Client: The target is a SnoaL-like domain-containing protein from Leptospira.

Target sequence: MNAQSIRKKVNRLNEMILAGNVIEAFQEFYHPAVVMQENTQNPTVGFEENLAREKDFVAKVKWNLEKVLGTIVDEENNRSIVEWELDYVHKEWGHIKATQASVQTWKDGKIFHERFYYTVK

Starting minibinder: SELLRELEDAAERGDEAAVAAFVRRHAGEEAPELIEKFRRLFRSGGIGSNRVAPLLELAREVVRRLE

Predicted starting complex, target first:
């Protein structure tokens, strides 16, 4: 995958997420064998479980702010990093405000592994 | 406290078994309910959900009840 291909895909992915088309973005850009992880938590393996988690999350969240702060692409190693600023209210968790980095590894034109890093307090 | 450090560390690293064991050791009759609350949190959240934050909040609440 060449440099422009990953950058174009990441930019489109981010645009879809910001437009509220999160489930569609997941279906278009995530690998059937995707593995997703937050910080040091046990990863969630597979497309169907991650899709179910995503559907559950979007059904419970009202966004105050969702913003891409930056996007870095490492074309030679099929990696991207997206920095997010998030501010939302979750029905069960309350008010969440955070800055996080998403580190994505691409395979066959889709995200095969994604790990989120953020501080907690 | 040592109790808080132990529970927070287990929750933060995603060690469900260690969290459940801690809660069974310390929370008495409330243990099944608290273990289920942790279980729901470990299984919730999607892309960039920040679910570790509510996990640590629950850990703090549990320890506060014990002390």
């Amino acid at each position: 995958m060449n440099a422009q291909s990953i950058r174009k895909k990441v930019n489109r992915l981010n645009e879809m997420i910001l437009a509220g088309n999160v489930i569609e973005a997941f279906q278009e850009f995530y690998h059937p064998a995707v593995v997703m992880q937050e910080n040091t938590q046990n990863p969630t393996v597979g497309f169907e479980e991650n899709l179910a988690r995503e559907k559950d999350f979007v059904a419970k969240v009202k966004w105050n702010l969702e913003k891409v702060l930056g996007t870095i692409v490492d074309e030679e190693n099929n990696r991207s990093i997206v920095e997010w600023e998030l501010d939302y209210v979750h029905k069960e968790w309350g008010h969440i405000k955070a800055t996080q980095a998403s580190v994505q590894t691409w395979k066959d034109g889709k995200i095969f592994h994604e790990r989120f890093y953020y501080t907690v307090k | 406290s040592e109790l808080l450090r132990e529970l927070e560390d287990a929750a933060e690293r995603g060690d469900e078994a260690a969290v459940a064991a801690f809660v069974r050791r310390h929370a008495g009759e409330e243990a099944p309910e608290l273990i289920e609350k942790f279980r729901r949190l470990f299984r919730s959240g999607g892309i960039g959900s920040n679910r570790v934050a509510p996990l640590l909040e629950l850990a703090r609440e549990v320890v506060r009840r014990l002390e």

Consultant: Every structure and binding effect discussed here is predicted by computation rather than measured.

Client: In the binder's fourth helix, Val52 rests against target Gln41, Tyr118 and Val120. How does Val52 to Tyr look for binding?

Consultant: Poor; predicted binding deteriorates. No reliable pose emerges, perhaps because the ring is too large for the space valine fills.

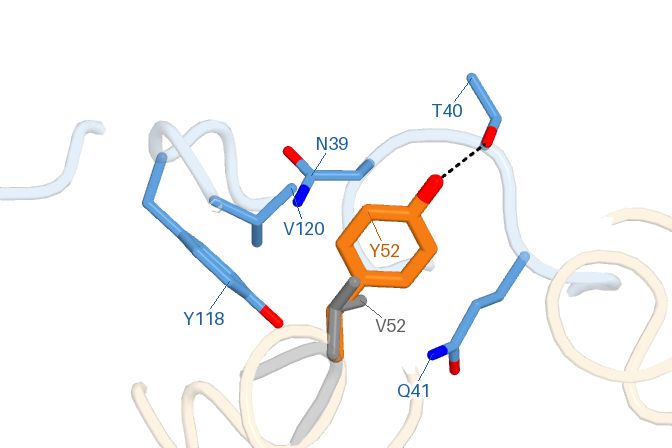
Val52 to Tyr, with the old side chain gray, the new one orange, and target residues including Gln41, Tyr118 and Val120 blue. Dashes in these pictures mark polar contacts in a single prediction; the discussion ignores those that don't recur across predictions.

Client: Binder loop residue Asn50 touches target Ile96, Ala98 and Tyr118, and its backbone hydrogen-bonds to Glu38. Which direction does binding move with Asn50 to Pro?

Consultant: Downward, in the prediction, and the binder's placement becomes uncertain. Proline restricts the backbone and removes its amide hydrogen, which may distort this loop.

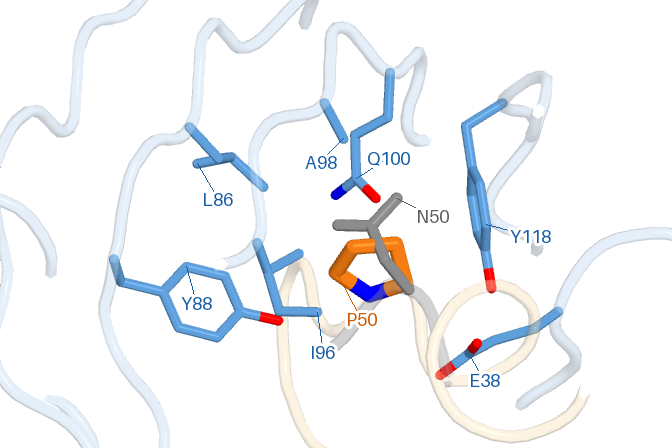
Asn50 to Pro, with target Glu38, Ile96, Ala98 and Tyr118.

Client: Arg43, in the binder's third helix, only grazes target Arg53. Can Arg43 to Glu be regarded as beneficial?

Consultant: No, it is predicted to be detrimental, with no dependable pose. An acid near arginine sounds attractive, and the original contact does not explain the loss.

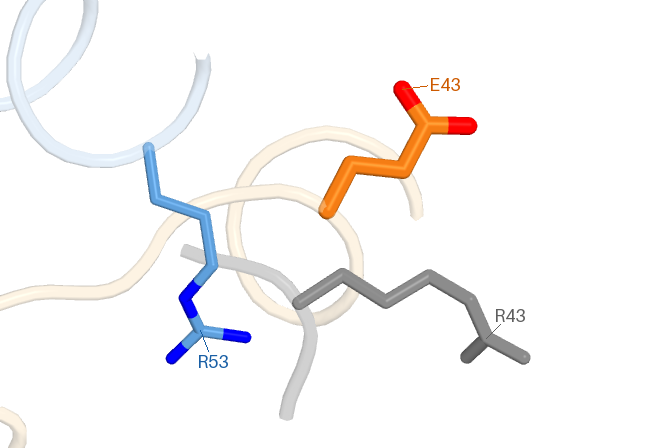
Arg43 to Glu, with target Arg53.

Client: The backbone of binder loop residue Ser44 hydrogen-bonds to target Arg53. How does Ser44 to Lys look?

Consultant: Unfavorable; modelled binding weakens. The pose is uncertain, but a long, positive side chain might be repelled by target Arg53 and Lys60.

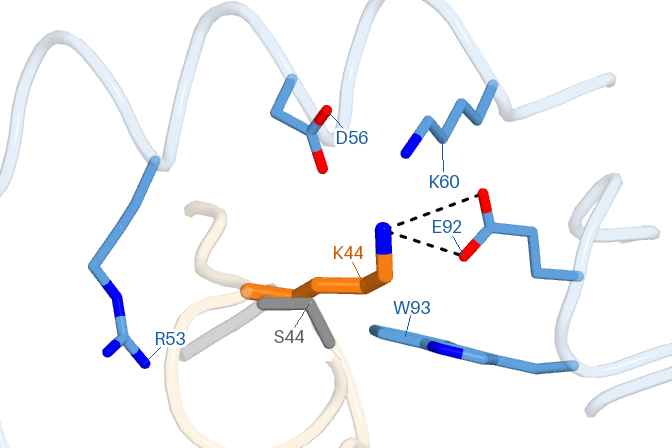
Ser44 to Lys, with target Arg53, Asp56 and Lys60.

Client: In the binder's first helix, Glu12 makes backbone hydrogen bonds to target Thr40 and Gln41. Where does binding go with Glu12 to Arg?

Consultant: Sharply upward, by prediction, so this mutant replaces the start as the working design, the reference for comparisons. Arginine only brushes target Thr40, Gln41, Val120 and Lys121, leaving so large a gain unexplained.

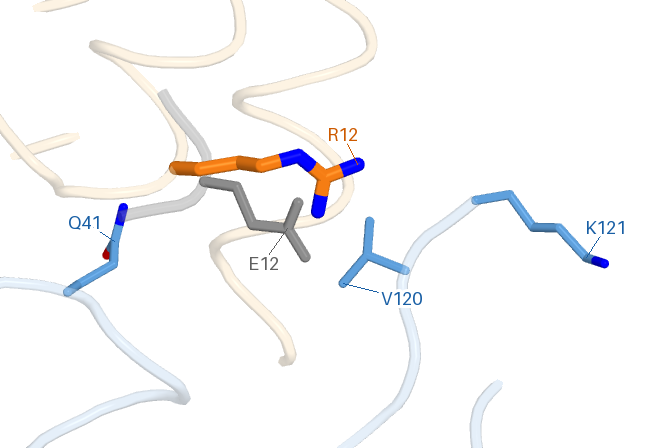
Glu12 to Arg, with target Gln41, Val120 and Lys121.

Client: Leu41, in the binder's third helix, lies against target Trp93. Is Leu41 to Ile beneficial?

Consultant: Yes, computed binding improves, and Ile41 joins the working design. It still touches Trp93, while binder Ser44 gains a hydrogen bond to the backbone of target Phe57. Branching closer to the backbone may reposition the neighboring loop.

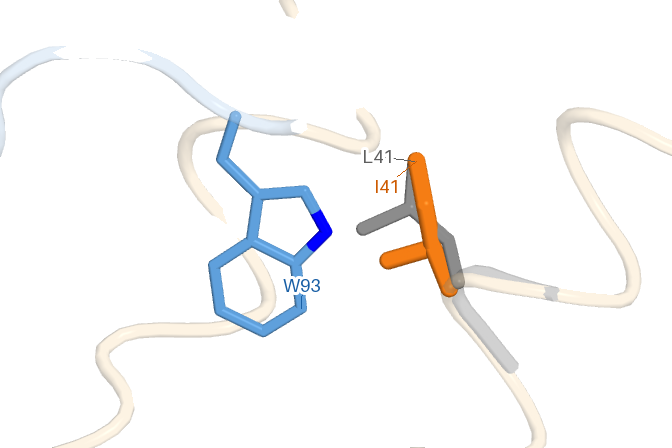
Leu41 to Ile, with target Trp93.

Client: Binder Val52 still sits among target Gln41, Tyr118 and Val120. What is the outlook for Val52 to Trp?

Consultant: Very poor; predicted binding falls steeply. Tryptophan keeps those partners and adds target Asn39, but binder Ser44 loses its contacts with target Asp56 and Phe57. As with tyrosine, bulk probably disturbs the overall fit.

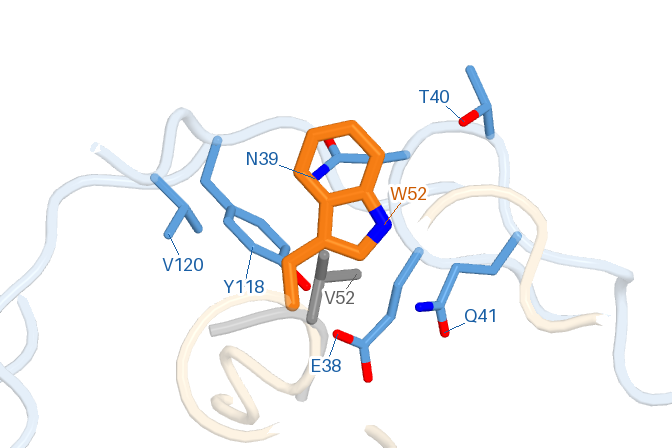
Val52 to Trp, with target Asn39, Gln41, Tyr118 and Val120.

Client: Pro54, in the binder's fourth helix, leans on target Trp93. Which way does binding move with Pro54 to Ile?

Consultant: Nowhere; the prediction stays about flat, and proline remains. Isoleucine also meets Trp93, while binder Ile41 and Arg51 lose that contact. Gains elsewhere may compensate.

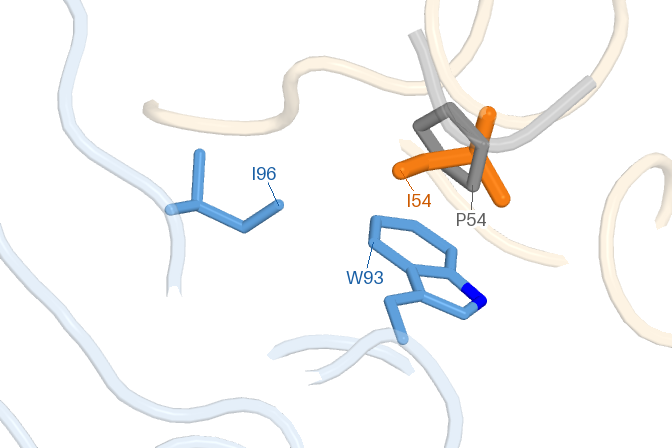
Pro54 to Ile, with target Trp93 and Ile96.

Client: Gly14, in the loop after the binder's first helix, lightly touches target Gln41 and Asn42. Does Gly14 to Met help engagement?

Consultant: No, it is expected to be highly detrimental. Methionine settles against Gln41, but binder Ala11 and Arg13 lose their backbone hydrogen bonds to target Gln41 and Asn42. The turn may need glycine's conformational freedom.

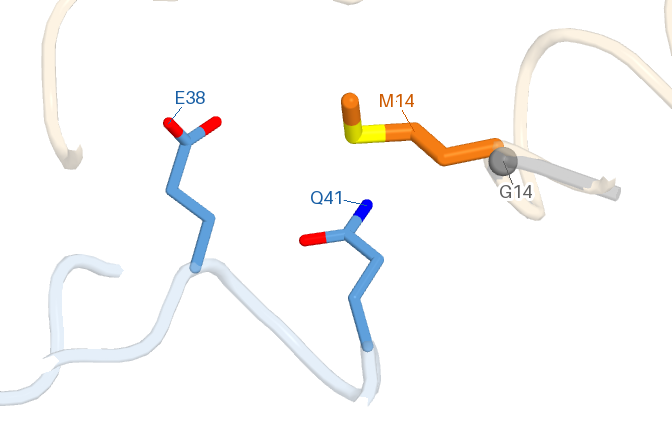
Gly14 to Met, with the old binder overlaid on the new pose beside target Glu38 and Gln41.

Client: Arg13, in the binder's first helix, pairs backbone to backbone with target Asn42. How does Arg13 to Tyr look?

Consultant: Promising: predicted binding improves, and the working design takes Tyr13. It lies against target Thr40 and makes a backbone hydrogen bond to it, while binder Arg12 gains hydrogen bonds to target Gln41 and Val120. The broad ring plausibly helps seat this end of the helix.

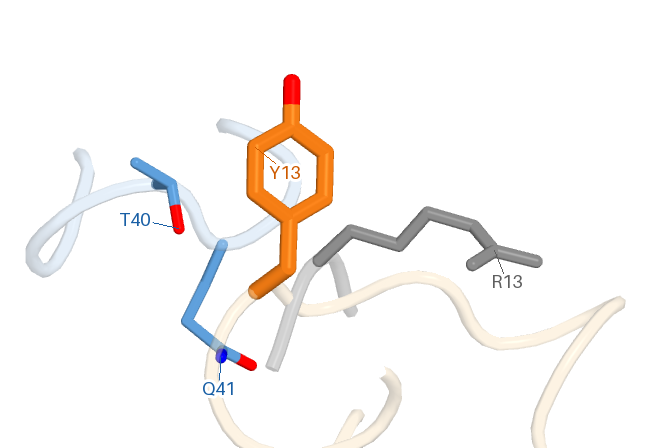
Arg13 to Tyr, with target Thr40 and Gln41.

Client: Binder loop residue Gly46 skims target Glu54, Phe57 and Phe116. Which direction does binding take with Gly46 to Thr?

Consultant: Steeply downward, as modelled. Threonine contacts the target's Met36, Asn50 and Arg53 and hydrogen-bonds to its Glu54, yet binder Arg12, Tyr13 and Arg43 lose hydrogen bonds. Making room for a side chain probably displaces the binder.

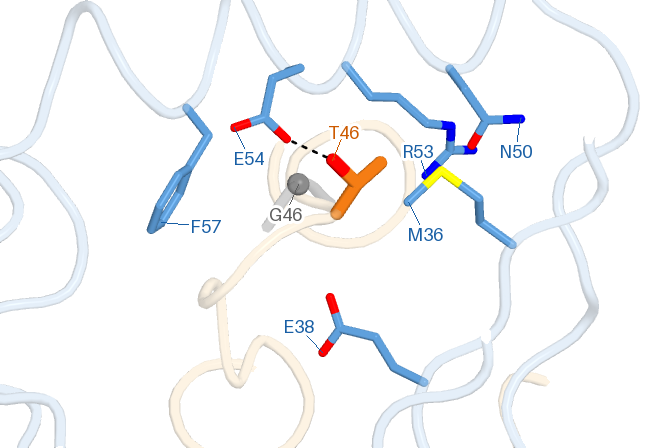
Gly46 to Thr, with target Met36, Asn50, Arg53 and Glu54.

Client: Arg51, opening the binder's fourth helix, forms a salt bridge with target Glu38, touches Gln41 and Trp93, and makes backbone hydrogen bonds to Glu38 and Tyr118. Can Arg51 to Pro be considered beneficial?

Consultant: No, computed binding suffers. Proline touches Glu38 and Trp93 but gives up the salt bridge and backbone bonds, which likely accounts for the decline.

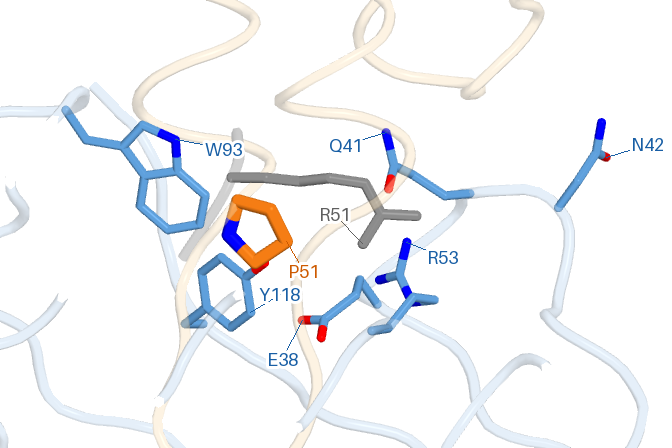
Arg51 to Pro, with target Glu38, Trp93 and Tyr118.

Client: Ala11, in the binder's first helix, hydrogen-bonds through its backbone to target Gln41. How does Ala11 to Tyr fare?

Consultant: Badly; predicted binding deteriorates greatly. That bond survives, but the ring gains no contact, and hydrogen bonds at binder Arg12 and Tyr13 rearrange or disappear. A small residue seems to suit this close approach.

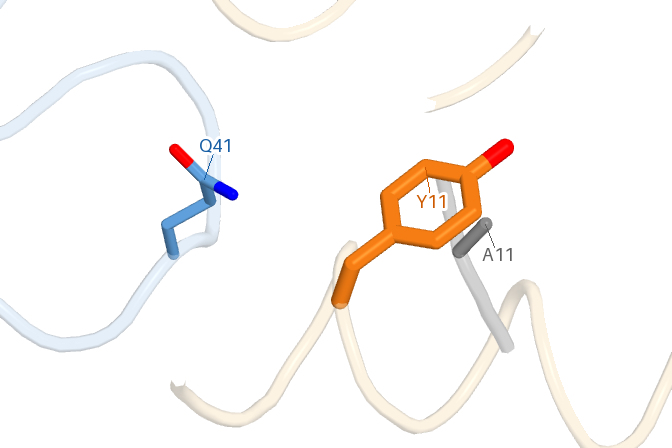
Ala11 to Tyr, with target Gln41.

Client: Returning to binder Arg51 and its salt bridge with target Glu38, where does Arg51 to Ser move binding?

Consultant: Downward, the prediction says. Serine preserves the backbone bonds and hydrogen-bonds to Glu38, but lacks the salt bridge and the contact with target Gln41. Proline loses those too, suggesting that arginine's charge and reach matter.

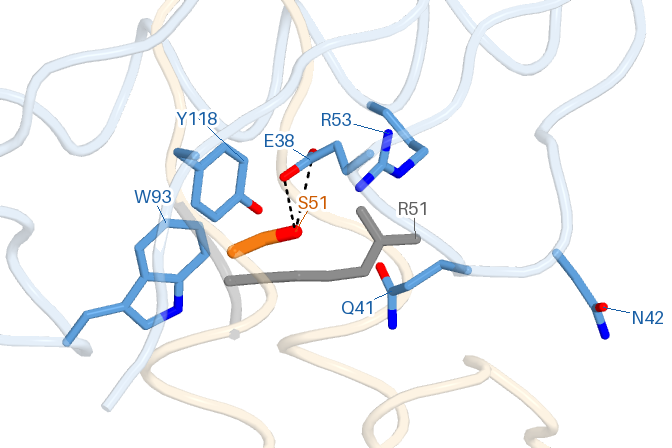
Arg51 to Ser, with target Glu38, Gln41 and Tyr118.

Client: Binder Asn50 now touches target Ile96 and Tyr118, with a backbone hydrogen bond to Tyr88. Is Asn50 to Leu an advantage?

Consultant: No, it is predicted to be about neutral, so asparagine stays. Leucine extends the packing to target Leu86, Tyr88, Ala98 and Gln100 but loses the backbone bond. Extra nonpolar contact may merely offset lost hydrogen bonding.

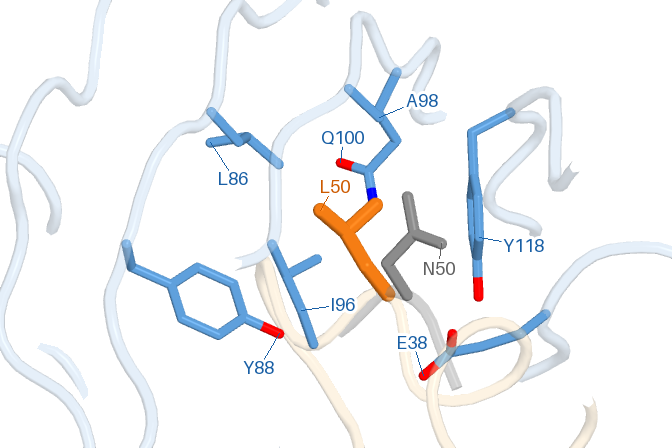
Asn50 to Leu, with target Leu86, Tyr88, Ile96 and Tyr118.

Client: Binder Arg43 now makes a backbone hydrogen bond to target Arg53, despite their like charges. How does Arg43 to Asp look?

Consultant: Very poor; modelled binding drops sharply. Aspartate loses that bond and scarcely reaches target Arg53 and Asp56. Both acids do worse than arginine here, possibly because Asp56 repels them.

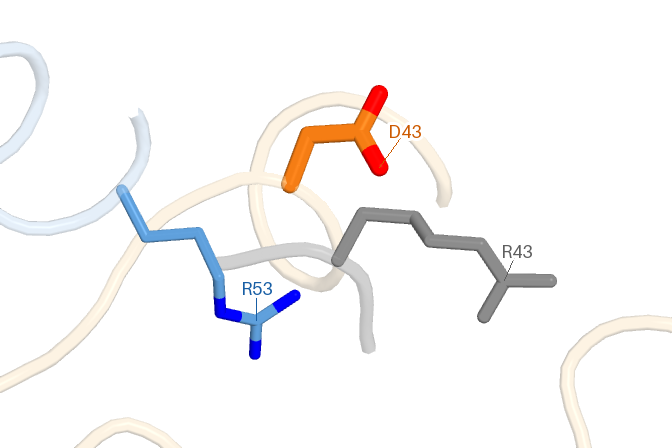
Arg43 to Asp, with target Arg53.

Client: Binder loop residue Ser49 hydrogen-bonds to target Glu38, touches Phe57, and bonds through its backbone to Gln100. Which way does Ser49 to Met send binding?

Consultant: Lower, by prediction. Methionine meets target Phe57 and Trp93, and its backbone bond switches to Tyr88. Losing the hydroxyl that engages Glu38 probably costs more than the added packing returns.

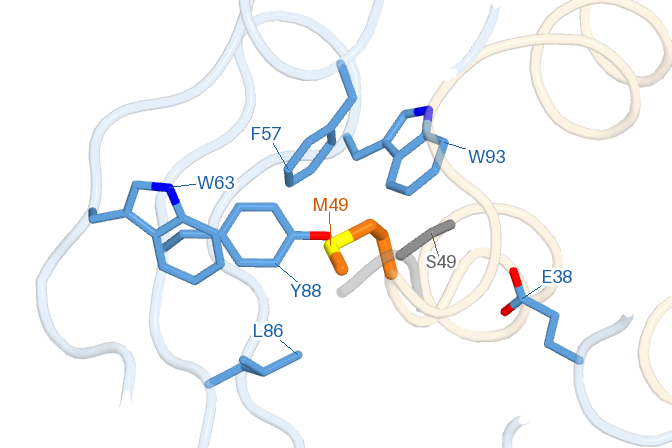
Ser49 to Met, with target Glu38, Phe57, Tyr88 and Trp93.

Client: Binder Arg12 hydrogen-bonds through its backbone to target Gln41, and through its side chain to the backbone of target Val120. Is Arg12 to Gln beneficial?

Consultant: No, expected binding weakens. Glutamine keeps only the Gln41 bond. Arginine outperforms both glutamine and glutamate, perhaps because its length and positive charge suit the target's nearby backbone oxygens.

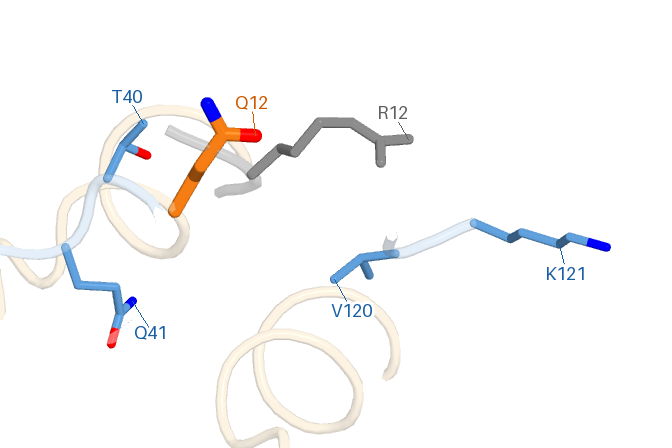
Arg12 to Gln, with target Gln41, Val120 and Lys121.

Client: Binder Tyr13 rests on target Thr40 and makes a backbone hydrogen bond to it. How does Tyr13 to Trp look?

Consultant: Unremarkable, with predicted binding essentially unchanged, so tyrosine stays. Tryptophan makes the same contacts, suggesting that either aromatic face serves.

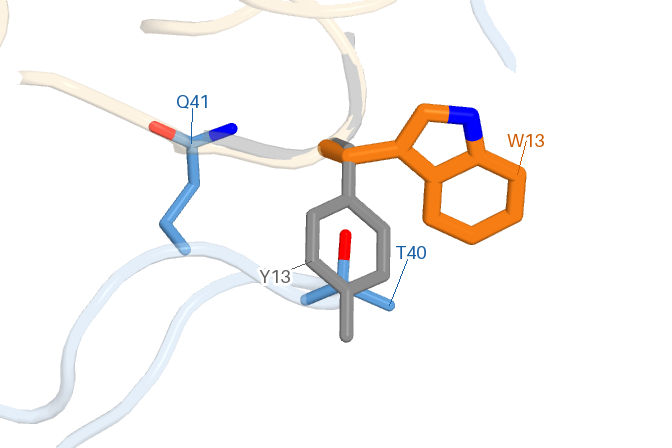
Tyr13 to Trp, with target Thr40 and Gln41.

Client: Which design comes out best overall?

Consultant: The one combining Glu12 to Arg, Leu41 to Ile and Arg13 to Tyr. With these changes it has a confidently modelled interface and is predicted to bind far better than the start.

Its sequence: SELLRELEDAARYGDEAAVAAFVRRHAGEEAPELIEKFRRIFRSGGIGSNRVAPLLELAREVVRRLE

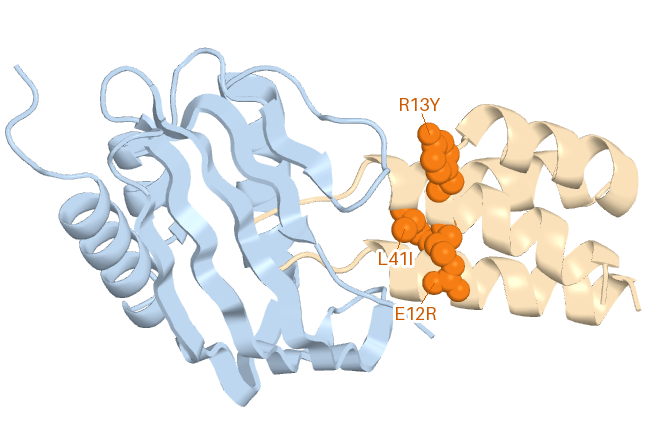
The whole final complex, target pale blue and binder pale orange, with side chains that differ from the start as orange spheres.

Client: What does this target want from a binder?

Consultant: Near target Thr40, Gln41 and Val120, the predictions favor arginine at binder position 12 and an aromatic ring at 13, flanked by small Ala11 and Gly14.

In the binder's loop before the fourth helix, they favor serine at 44, glycine at 46 and a small hydrogen-bonding residue at 49 for target Glu38. Binder Ile47 and Gly48 also contribute contacts, though no mutant tests them. Position 50 accepts asparagine or leucine, but proline is disfavored.

In the neighboring helices, they favor binder Arg51 for its salt bridge with target Glu38, and compact Val52 against target Tyr118 and Val120. Isoleucine is preferred to leucine at binder position 41, while 54 accepts proline or isoleucine against target Trp93.

They argue against acids at binder position 43, lysine at 44, proline or serine at 51, and added bulk at 11, 14, 46, 49 or 52. Larger side chains often gain local contacts while disrupting hydrogen bonds elsewhere, so each change needs judging across the whole interface.